The target is chorismate mutase from Rhodospirillaceae, possibly a single domain of it: MTRPNTVSSYPAAKTARRCADMSEIRTEIDRLDRLIVPLLAERLNYVGQAAAYKPNRAEVVVHWRIEDVVTKVRALAVTENADPDTVERIYRGLIDASIAWEGRNYDRTRNDHR

The starting binder is an antibody Fv: VH: QVQLQESGPGLVKPSETLSLTCTVSGGSISSEDYGWGWIRQPPGKGLEWIGSIYHDGRTFYNPSLKSRVTISVDTSKNQFSLKMNSMTAADTAVYYCARLGFVPSDYYPFYASEYFDYWGQGTLVTVSS VL: QSALTQPPSVSGAPGQRVAISCTGSSAIFEVIGSFHWYQQLPRTAPKLLIYGDNKRPSGVPDRFSGSQSGTSASLVITGLQPEDEADYFCQSDYISYSPYVFGTGTKVTVL

Modelled complex:
């Protein structure tokens, strides 16, 4: 005996289906995680590659450029019927972890050459 | 040598709008190398960033103040300005303008931190009925 | 806004060494930007003392030095002089969260 999805404070995403039980929900989340993790790995690879470079003035990221990224992902969240506040929180955490990863790669690159 | 000087009223009534101007001399406000910021300090207390503006007109504001703050630039007068609406007694403070420099990180090579290298002398703004 | 934590006061006799800590929160934020330090003499505007963790602007004596470790930083004053009696503020940024975060301030007293 299943319960229908009743009320959300935010519109459902364009591609999500209604699930009948927790087993179906877990299956869909596991499927999405198999898509997300390879994208994160690719993104982190590009961040890691940046550790080998000494950026010039035009390439240097200051805080307002991080805010530009956040603005873009909030707009994309709205387009995809996702809560922009939640997507922003996820992306700020992603950026924080990615910068930490860049720093570890920068140290490893210098130590390997020395 | 760059110098910054605040000007504006020292007394503002509650609910009214504060309007301050910072005049820059010895350097150009249009320089791509620098940003321009407003900071305040309530008497006997610490420093609070209000907002910043860059050569291209881009602005960023302290989230706690964003709904009532506007920063603008007048390149013909080499000035930038602060407007803050709906003033209350809690807004009584010394208001500083300052120039923002940046320095690339030794640890995060594509990130640069920003700092305030030159400050105006400050202007006390009292909010009183 | 999350503040950077500093001791409220430190003191030393002329010629001594004092150190001022500045500590960011590590509960949520993994990375923090460079630390900058400002000296505020009584009834004056803040003045840049150290930027980029350890860099001194022209005109700042070499008895002032700074360092960073993790989410914490330190300002050291050696050869303490009476004119060093002031408030000292650190400033940094929680890189992906909050720019322009100031420390709570430290009063240095010269005995």
């Amino acid at each position: 005996m299943t319960r229908p999805n009743t009320v959300s404070s935010y519109p459902a995403a364009k591609t999500a289906r209604r699930c009948a039980d927790m087993s179906e929900i877990r299956t869909e989340i596991d499927r999405l995680d198999r898509l997300i993790v390879p994208l994160l790995a690719e993104r982190l690879n590009y961040v890691g590659q940046a550790a080998a470079y000494k950026p010039n003035r035009a390439e240097v990221v200051v805080h307002w450029r991080i805010e530009d990224v956040v603005t873009k992902v909030r707009a994309l969240a709205v387009t995809e019927n996702a809560d922009p506040d939640t997507v922003e929180r996820i992306y700020r955490g992603l950026i924080d972890a990615s910068i930490a990863w860049e720093g570890r790669n920068y140290d490893r690159t210098r130590n390997d050459h020395r | 040598q760059v110098q910054l000087q605040e000007s504006g009223p020292g007394l503002v009534k509650p609910s009214e709008t504060l309007s301050l101007t910072c005049t820059v001399s010895g350097g150009s406000i249009s320089s791509e190398d620098y940003g321009w910021g407003w900071i305040r300090q309530p008497p006997g207390k610490g420093l609070e960033w209000i907002g910043s503006i860059y050569h291209d007109g881009r602005t960023f504001y302290n989230p706690s103040l964003k709904s009532r703050v506007t920063i603008s630039v007048d390149t013909s007068k080499n000035q930038f300005s602060l407007k803050m609406n709906s003033m209350t007694a809690a807004d009584t403070a010394v208001y500083y303008c300052a120039r923002l420099g940046f320095v690339p990180s030794d640890y995060y090579p594509f990130y640069a931190s920003e700092y305030f290298d030159y400050w105006g002398q400050g202007t006390l703004v009292t909010v009183s009925s | 806004q999350s503040a950077l934590t500093q001791p409220p006061s430190v003191s030393g006799a002329p010629g001594q060494r004092v150190a001022i800590s500045c500590t960011g929160s590590s509960a949520i934020f993994e990375v923090i930007g460079s630390f900058h330090w400002y000296q505020q003499l009584p009834r004056t505007a803040p003045k840049l003392l150290i930027y980029g963790d350890n860099k001194r602007p022209s005109g700042v004596p070499d008895r002032f030095s700074g360092s960073q470790s993790g989410t914490s930083a330190s300002l050291v004053i050696t050869g303490l002089q009476p004119e060093d009696e002031a408030d000292y503020f650190c400033q940094s940024d929680y890189i992906s969260y909050s720019p322009y975060v100031f420390g709570t301030g430290t009063k240095v007293t010269v005995l």

Heavy- and light-chain residues carry the prefixes H: and L: and are numbered sequentially along each chain; target residues have no prefix. The site spans A50 to E67, including the V60–V62 loop, and a largely helical stretch from R92 to Y106. Initially, CDR-H3 lies along the loop, CDR-H2 covers W64, and CDR-L1 and CDR-L3 meet the helix around D96. All structures and outcomes are computed, not measured.

The H:E114H variant is predicted to lose affinity. The CDR-H3 glutamate only grazes V62 and H63, and the histidine variant cannot be placed reliably, so the contacts do not explain the loss. The starting binder remains the working design.

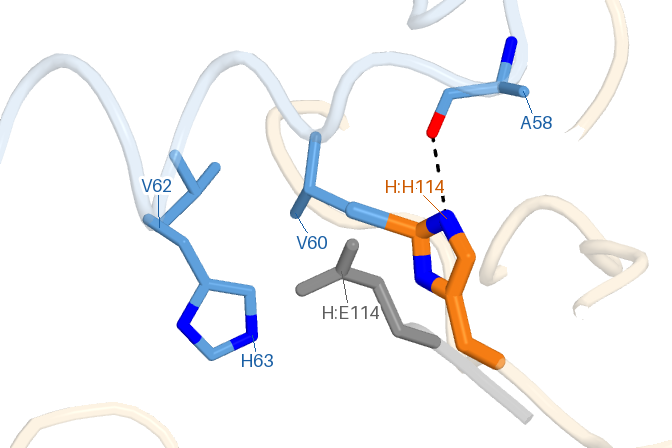
H:E114H near V62 and H63, with the old side chain gray, the new one orange and target residues blue. Dashes in these pictures mark polar contacts in a single prediction; a bond that most other predictions lack is treated as absent in the text.

With H:R58L/H:A112R/L:E30N, predicted binding is severely compromised, and no dependable pose emerges. H:R58 originally packs against W64 and forms a salt bridge with D68, H:A112 pairs its backbone with V61, and L:E30 contacts D96 and A100. Leucine cannot form that salt bridge, and arginine may crowd the loop, but the effects cannot be separated.

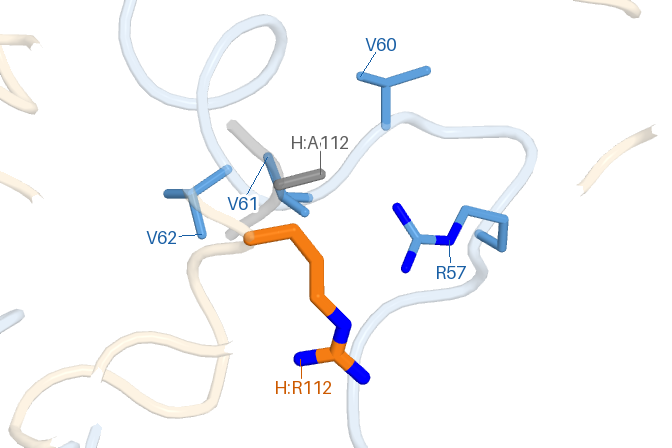
H:A112R beside R57, V60, V61 and V62.

For the binder carrying H:Y54I/H:Y108W/L:Y97G, the computed association is disfavored relative to the working design. The tyrosines lie against W64, I99/G103 and R92/D96, respectively, and L:Y97 also hydrogen-bonds to the G93 backbone. The new pose is uncertain, though glycine necessarily gives up the ring's packing.

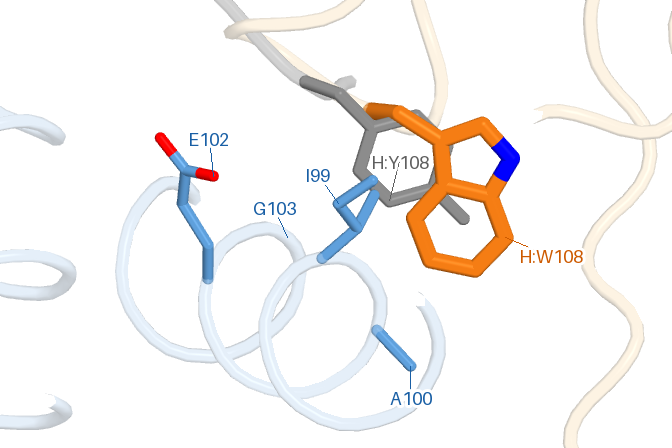
H:Y108W beside I99, A100, E102 and G103.

The L:E30A variant is expected to keep about the same affinity and is not retained. The CDR-L1 glutamate packs against A100 and makes a backbone hydrogen bond with D96, but places like charges close together. Alanine only brushes D96, so relief of repulsion may offset the lost contacts.

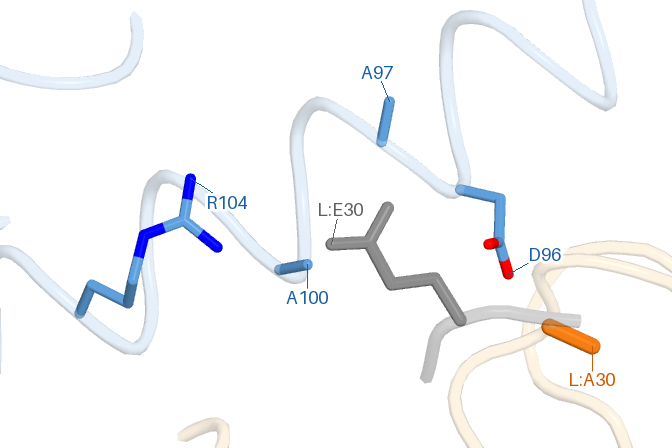
L:E30A near D96, A97 and A100.

With L:S96A, predicted binding improves, and this variant becomes the working design. Like serine, the CDR-L3 alanine packs against I95 and D96 and makes a backbone hydrogen bond with R92, although the L:Y97–G93 bond disappears. No new contact explains the gain; a methyl group may simply suit the surface of I95 better than a hydroxyl does.

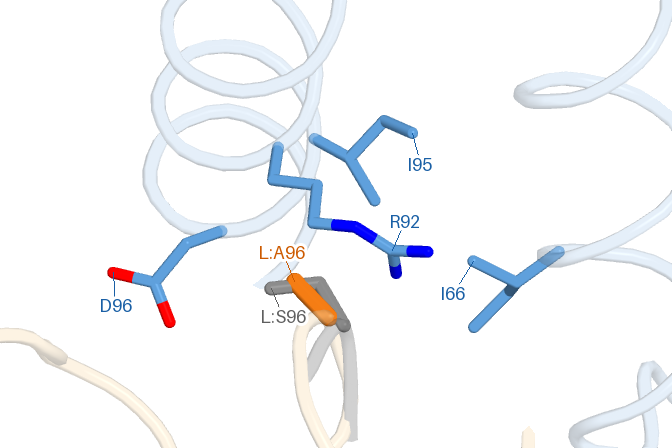
L:S96A among I66, R92, I95 and D96.

For H:F102G/H:Y111F/L:Y94S, the modelled association is strongly disfavored, with no reliable pose. In the working design, H:F102 rests on V62, H:Y111 on V61, V62 and I66, and L:Y94 just reaches H63. Removing the ring over V62 is a plausible cause, but it is not isolated.

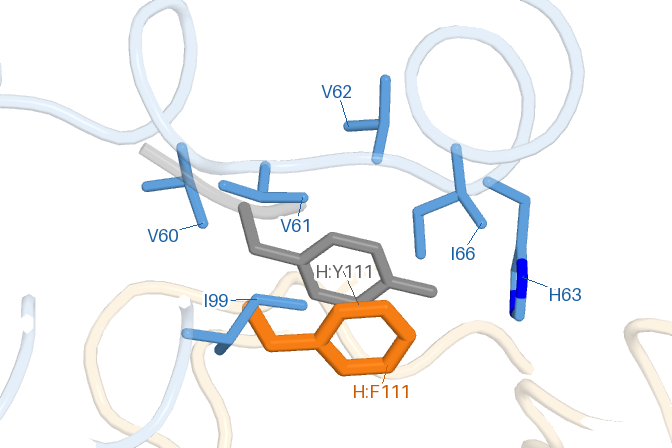
H:Y111F near V61, V62, I66 and I99.

The H:G101W/H:Y108F/L:G33S variant is predicted to gain affinity, and all three edits are carried forward. Tryptophan packs against R57 where glycine had no stable contact, H:F108 keeps the tyrosine's contacts with I99 and G103, and L:33 stays off the target. H:F102 gains a backbone hydrogen bond with R57, and both it and H:P104 now pack against V60. The H:D33–R57 salt bridge is lost, as are the H:F110–E102 and H:Y111–I66 contacts. Fuller coverage of R57 and V60 may outweigh these losses, though no single edit can be credited.

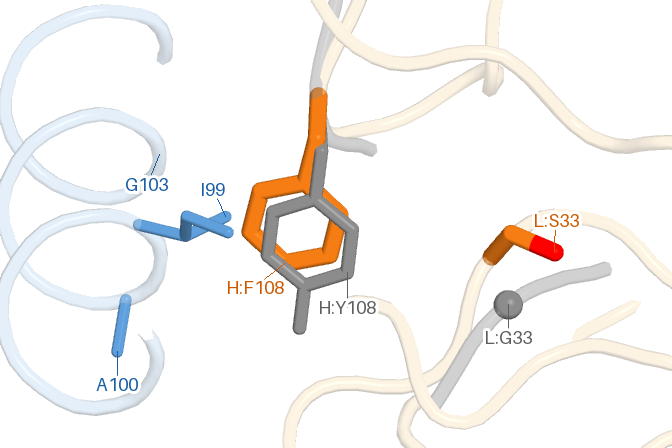
H:Y108F and L:G33S with I99, A100 and G103.

With H:Y107L, predicted binding is essentially unchanged, and the working design stands. Tyrosine skims G103 and Y106 and leucine only G103, suggesting a peripheral position. Elsewhere, H:F110 regains E102 while L:Y97 loses its bond to G93, which is present in the working design.

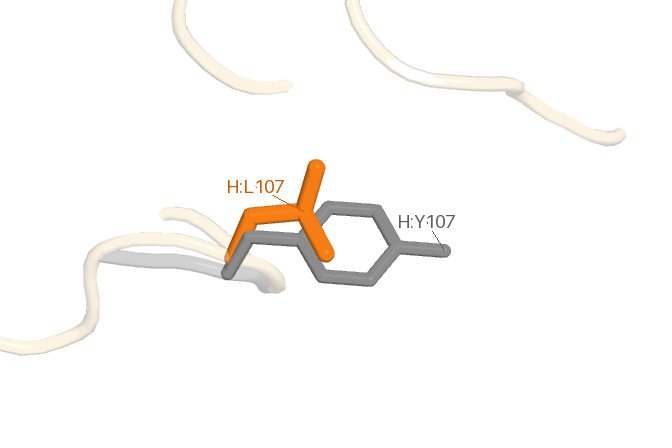
H:Y107L, with no target residue close enough to be drawn.

For the binder carrying H:R58Y/L:Y97E/L:Y100L, the computed association is strongly disfavored. Beforehand, H:R58 packs against W64, L:Y97 engages R92, G93 and D96, and L:Y100 has no persistent contact. The variant has no trustworthy pose, but replacing a ring with a carboxylate near D96 could both remove packing and add repulsion.

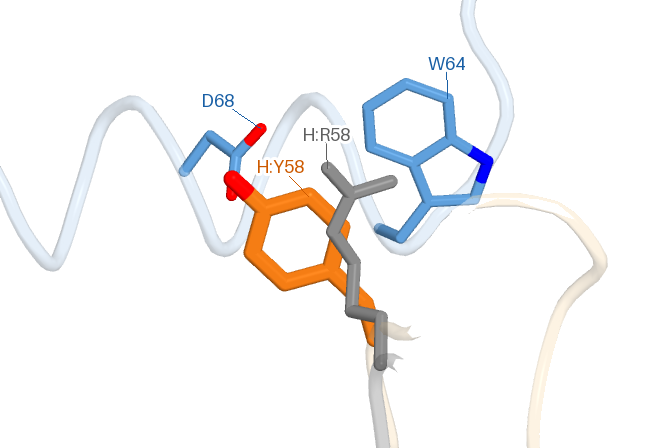
H:R58Y near W64 and D68, with the variant laid onto the earlier design's pose.

The H:Y54S/H:D106N/H:F110L variant is expected to roughly match the working design in affinity and is not kept. H:54 leaves W64, and H:106 loses a marginal contact with Y106. Leucine at H:110 trades packing on A50, Y53 and P55 for packing on V61, while preserving the backbone pairing with V61. The H:P104–V60 and H:P109–P55 contacts also vanish. Why so much lost packing is tolerated is unclear.

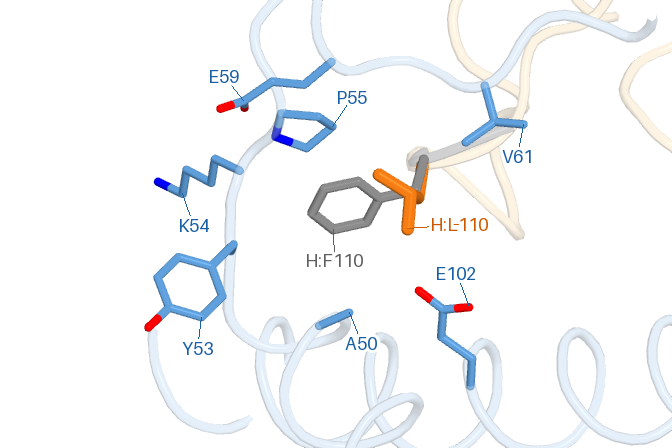
H:F110L among A50, Y53, P55 and V61.

With H:F60L/L:F29K/L:D53N, predicted binding improves, giving a new working design. Leucine in CDR-H2 keeps the contact with E67 but not W64. L:29 loses its light touch on D96 and A97, L:53 remains out of contact, and the L:E30–D96 and L:Y97–G93 hydrogen bonds disappear. These contacts do not account for the gain. A more positive light chain might complement the acidic D96, but this is untested.

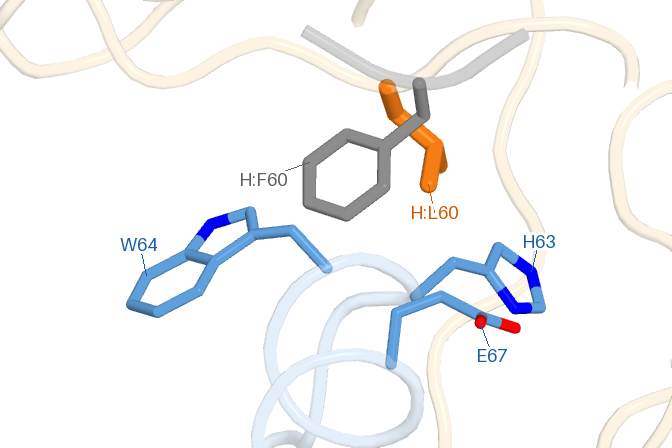
H:F60L beside H63, W64 and E67.

For H:F110I/H:E114D/L:D93N, the modelled association is strongly disfavored. Isoleucine keeps P55 and the V61 backbone pairing but exchanges A50 and Y53 for E102. H:E114 hydrogen-bonds to the H63 backbone in the working design, whereas the shorter aspartate makes no stable contact; L:N93 newly grazes H63. H:P104 and H:P109 release V60 and P55, and H:R58 regains its salt bridge with D68. Since similar packing losses were tolerated with H:F110L, the changes around H63 are plausible contributors.

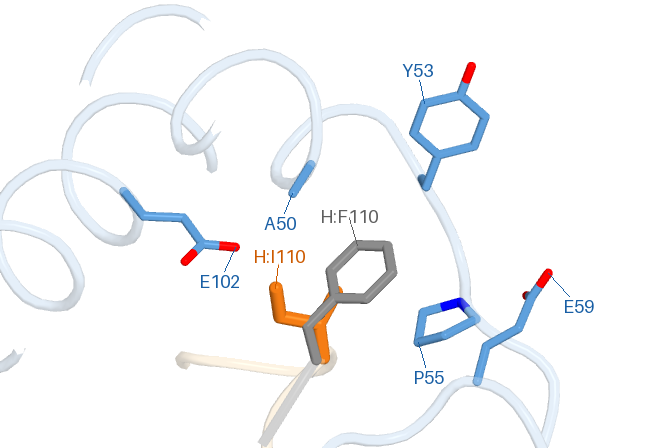
H:F110I near A50, Y53, P55 and E102.

The H:E114L/L:D93T/L:Y100S variant is predicted to lose much of its affinity. Leucine cannot reproduce the glutamate's hydrogen bond and only brushes H63, as does L:T93, while L:100 stays off the target. The H:F102–R57 hydrogen bond is also lost. Every replacement of H:E114 accompanies a worse result, suggesting that its length and carboxylate both matter.

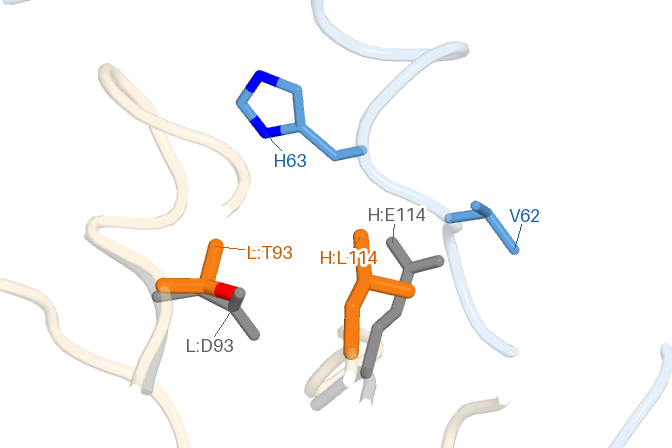
H:E114L and L:D93T near V62 and H63.

With H:F108W/L:E30N/L:Y97E, predicted binding is severely compromised. Tryptophan retains I99 but loses G103, L:30 shifts its slight contact from D96 to A100, and L:E97 merely grazes R92 where tyrosine packed against R92 and D96. L:V31 loses A100 and its hydrogen bond with D96, and H:F110 leaves Y53. The binder appears to loosen from the helix, despite restored H:D33–R57 and H:R58–D68 salt bridges.

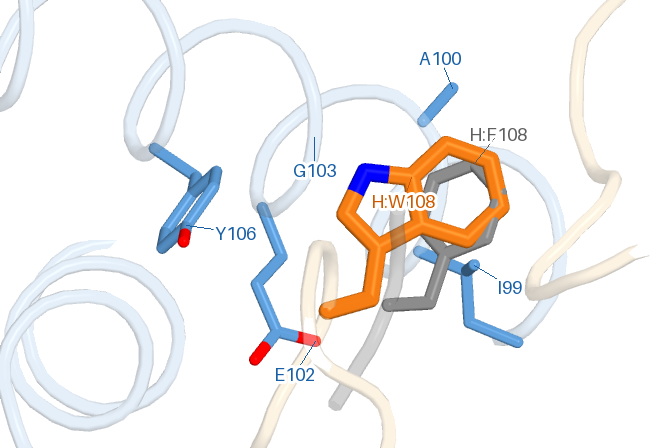
H:F108W beside I99, G103 and Y106.

For the binder carrying H:Y54F/H:F102L/H:A112H, the computed association is strongly disfavored. H:F54 still packs against W64, and H:H112 keeps the V61 pairing and V62 contact while adding V60. However, H:L102 retains only V62, losing V60 and both the packing and hydrogen bond with R57, and H:W101 also leaves R57. The same salt bridges return, apparently without compensating for this lost coverage.

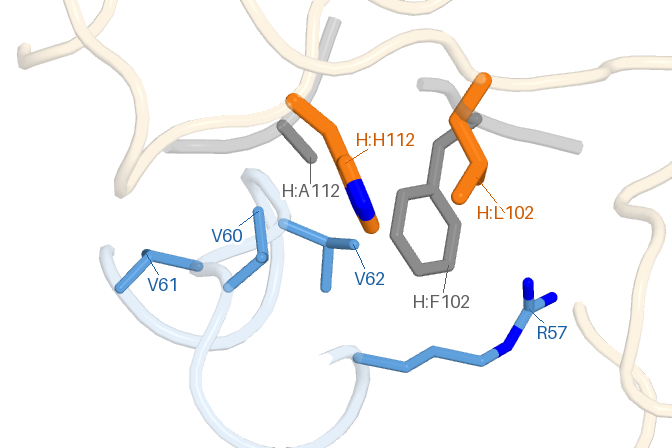
H:A112H and H:F102L around R57, V60, V61 and V62.

The best design overall carries H:F60L/H:G101W/H:Y108F/L:F29K/L:G33S/L:D53N/L:S96A. Its interface is confidently modelled, and its predicted binding is far better than that of the starting binder.

Its sequence is: VH: QVQLQESGPGLVKPSETLSLTCTVSGGSISSEDYGWGWIRQPPGKGLEWIGSIYHDGRTLYNPSLKSRVTISVDTSKNQFSLKMNSMTAADTAVYYCARLWFVPSDYFPFYASEYFDYWGQGTLVTVSS VL: QSALTQPPSVSGAPGQRVAISCTGSSAIKEVISSFHWYQQLPRTAPKLLIYGNNKRPSGVPDRFSGSQSGTSASLVITGLQPEDEADYFCQSDYIAYSPYVFGTGTKVTVL

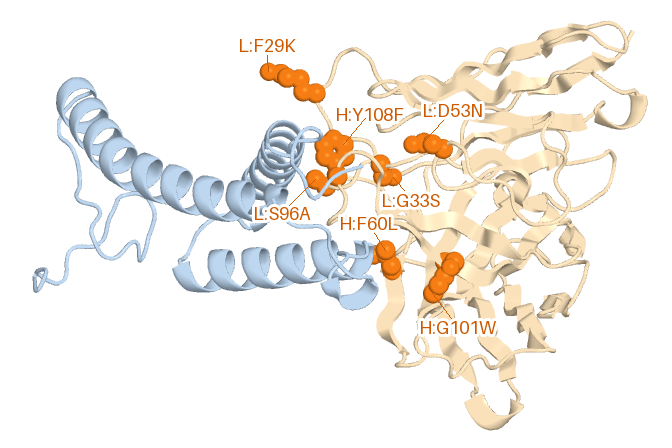
The final complex, with the target pale blue, the binder pale orange and side chains that differ from the start as orange spheres.

The predictions favor a CDR-H3 that covers R57, V60 and V62 with aromatic rings at H:101 and H:102, pairs its backbone with V61 through H:110 and a small H:112, and reaches the H63 backbone with glutamate at H:114. H:110 can take phenylalanine or leucine in the contexts tried. Along the helix, they favor phenylalanine at H:108 against I99 and G103, valine at L:31 against D96, I99 and A100, alanine at L:96 against I95, and tyrosine at L:97 over R92 and D96. H:107 and L:30 each tolerate a smaller nonpolar residue.

Replacing H:E114 is best avoided. On evidence from combined edits only, so are shrinking H:102, enlarging H:112, placing tryptophan at H:108, and putting glycine or glutamate at L:97. Salt bridges to R57 and D68 appear to be no substitute for close packing on the loop and helix.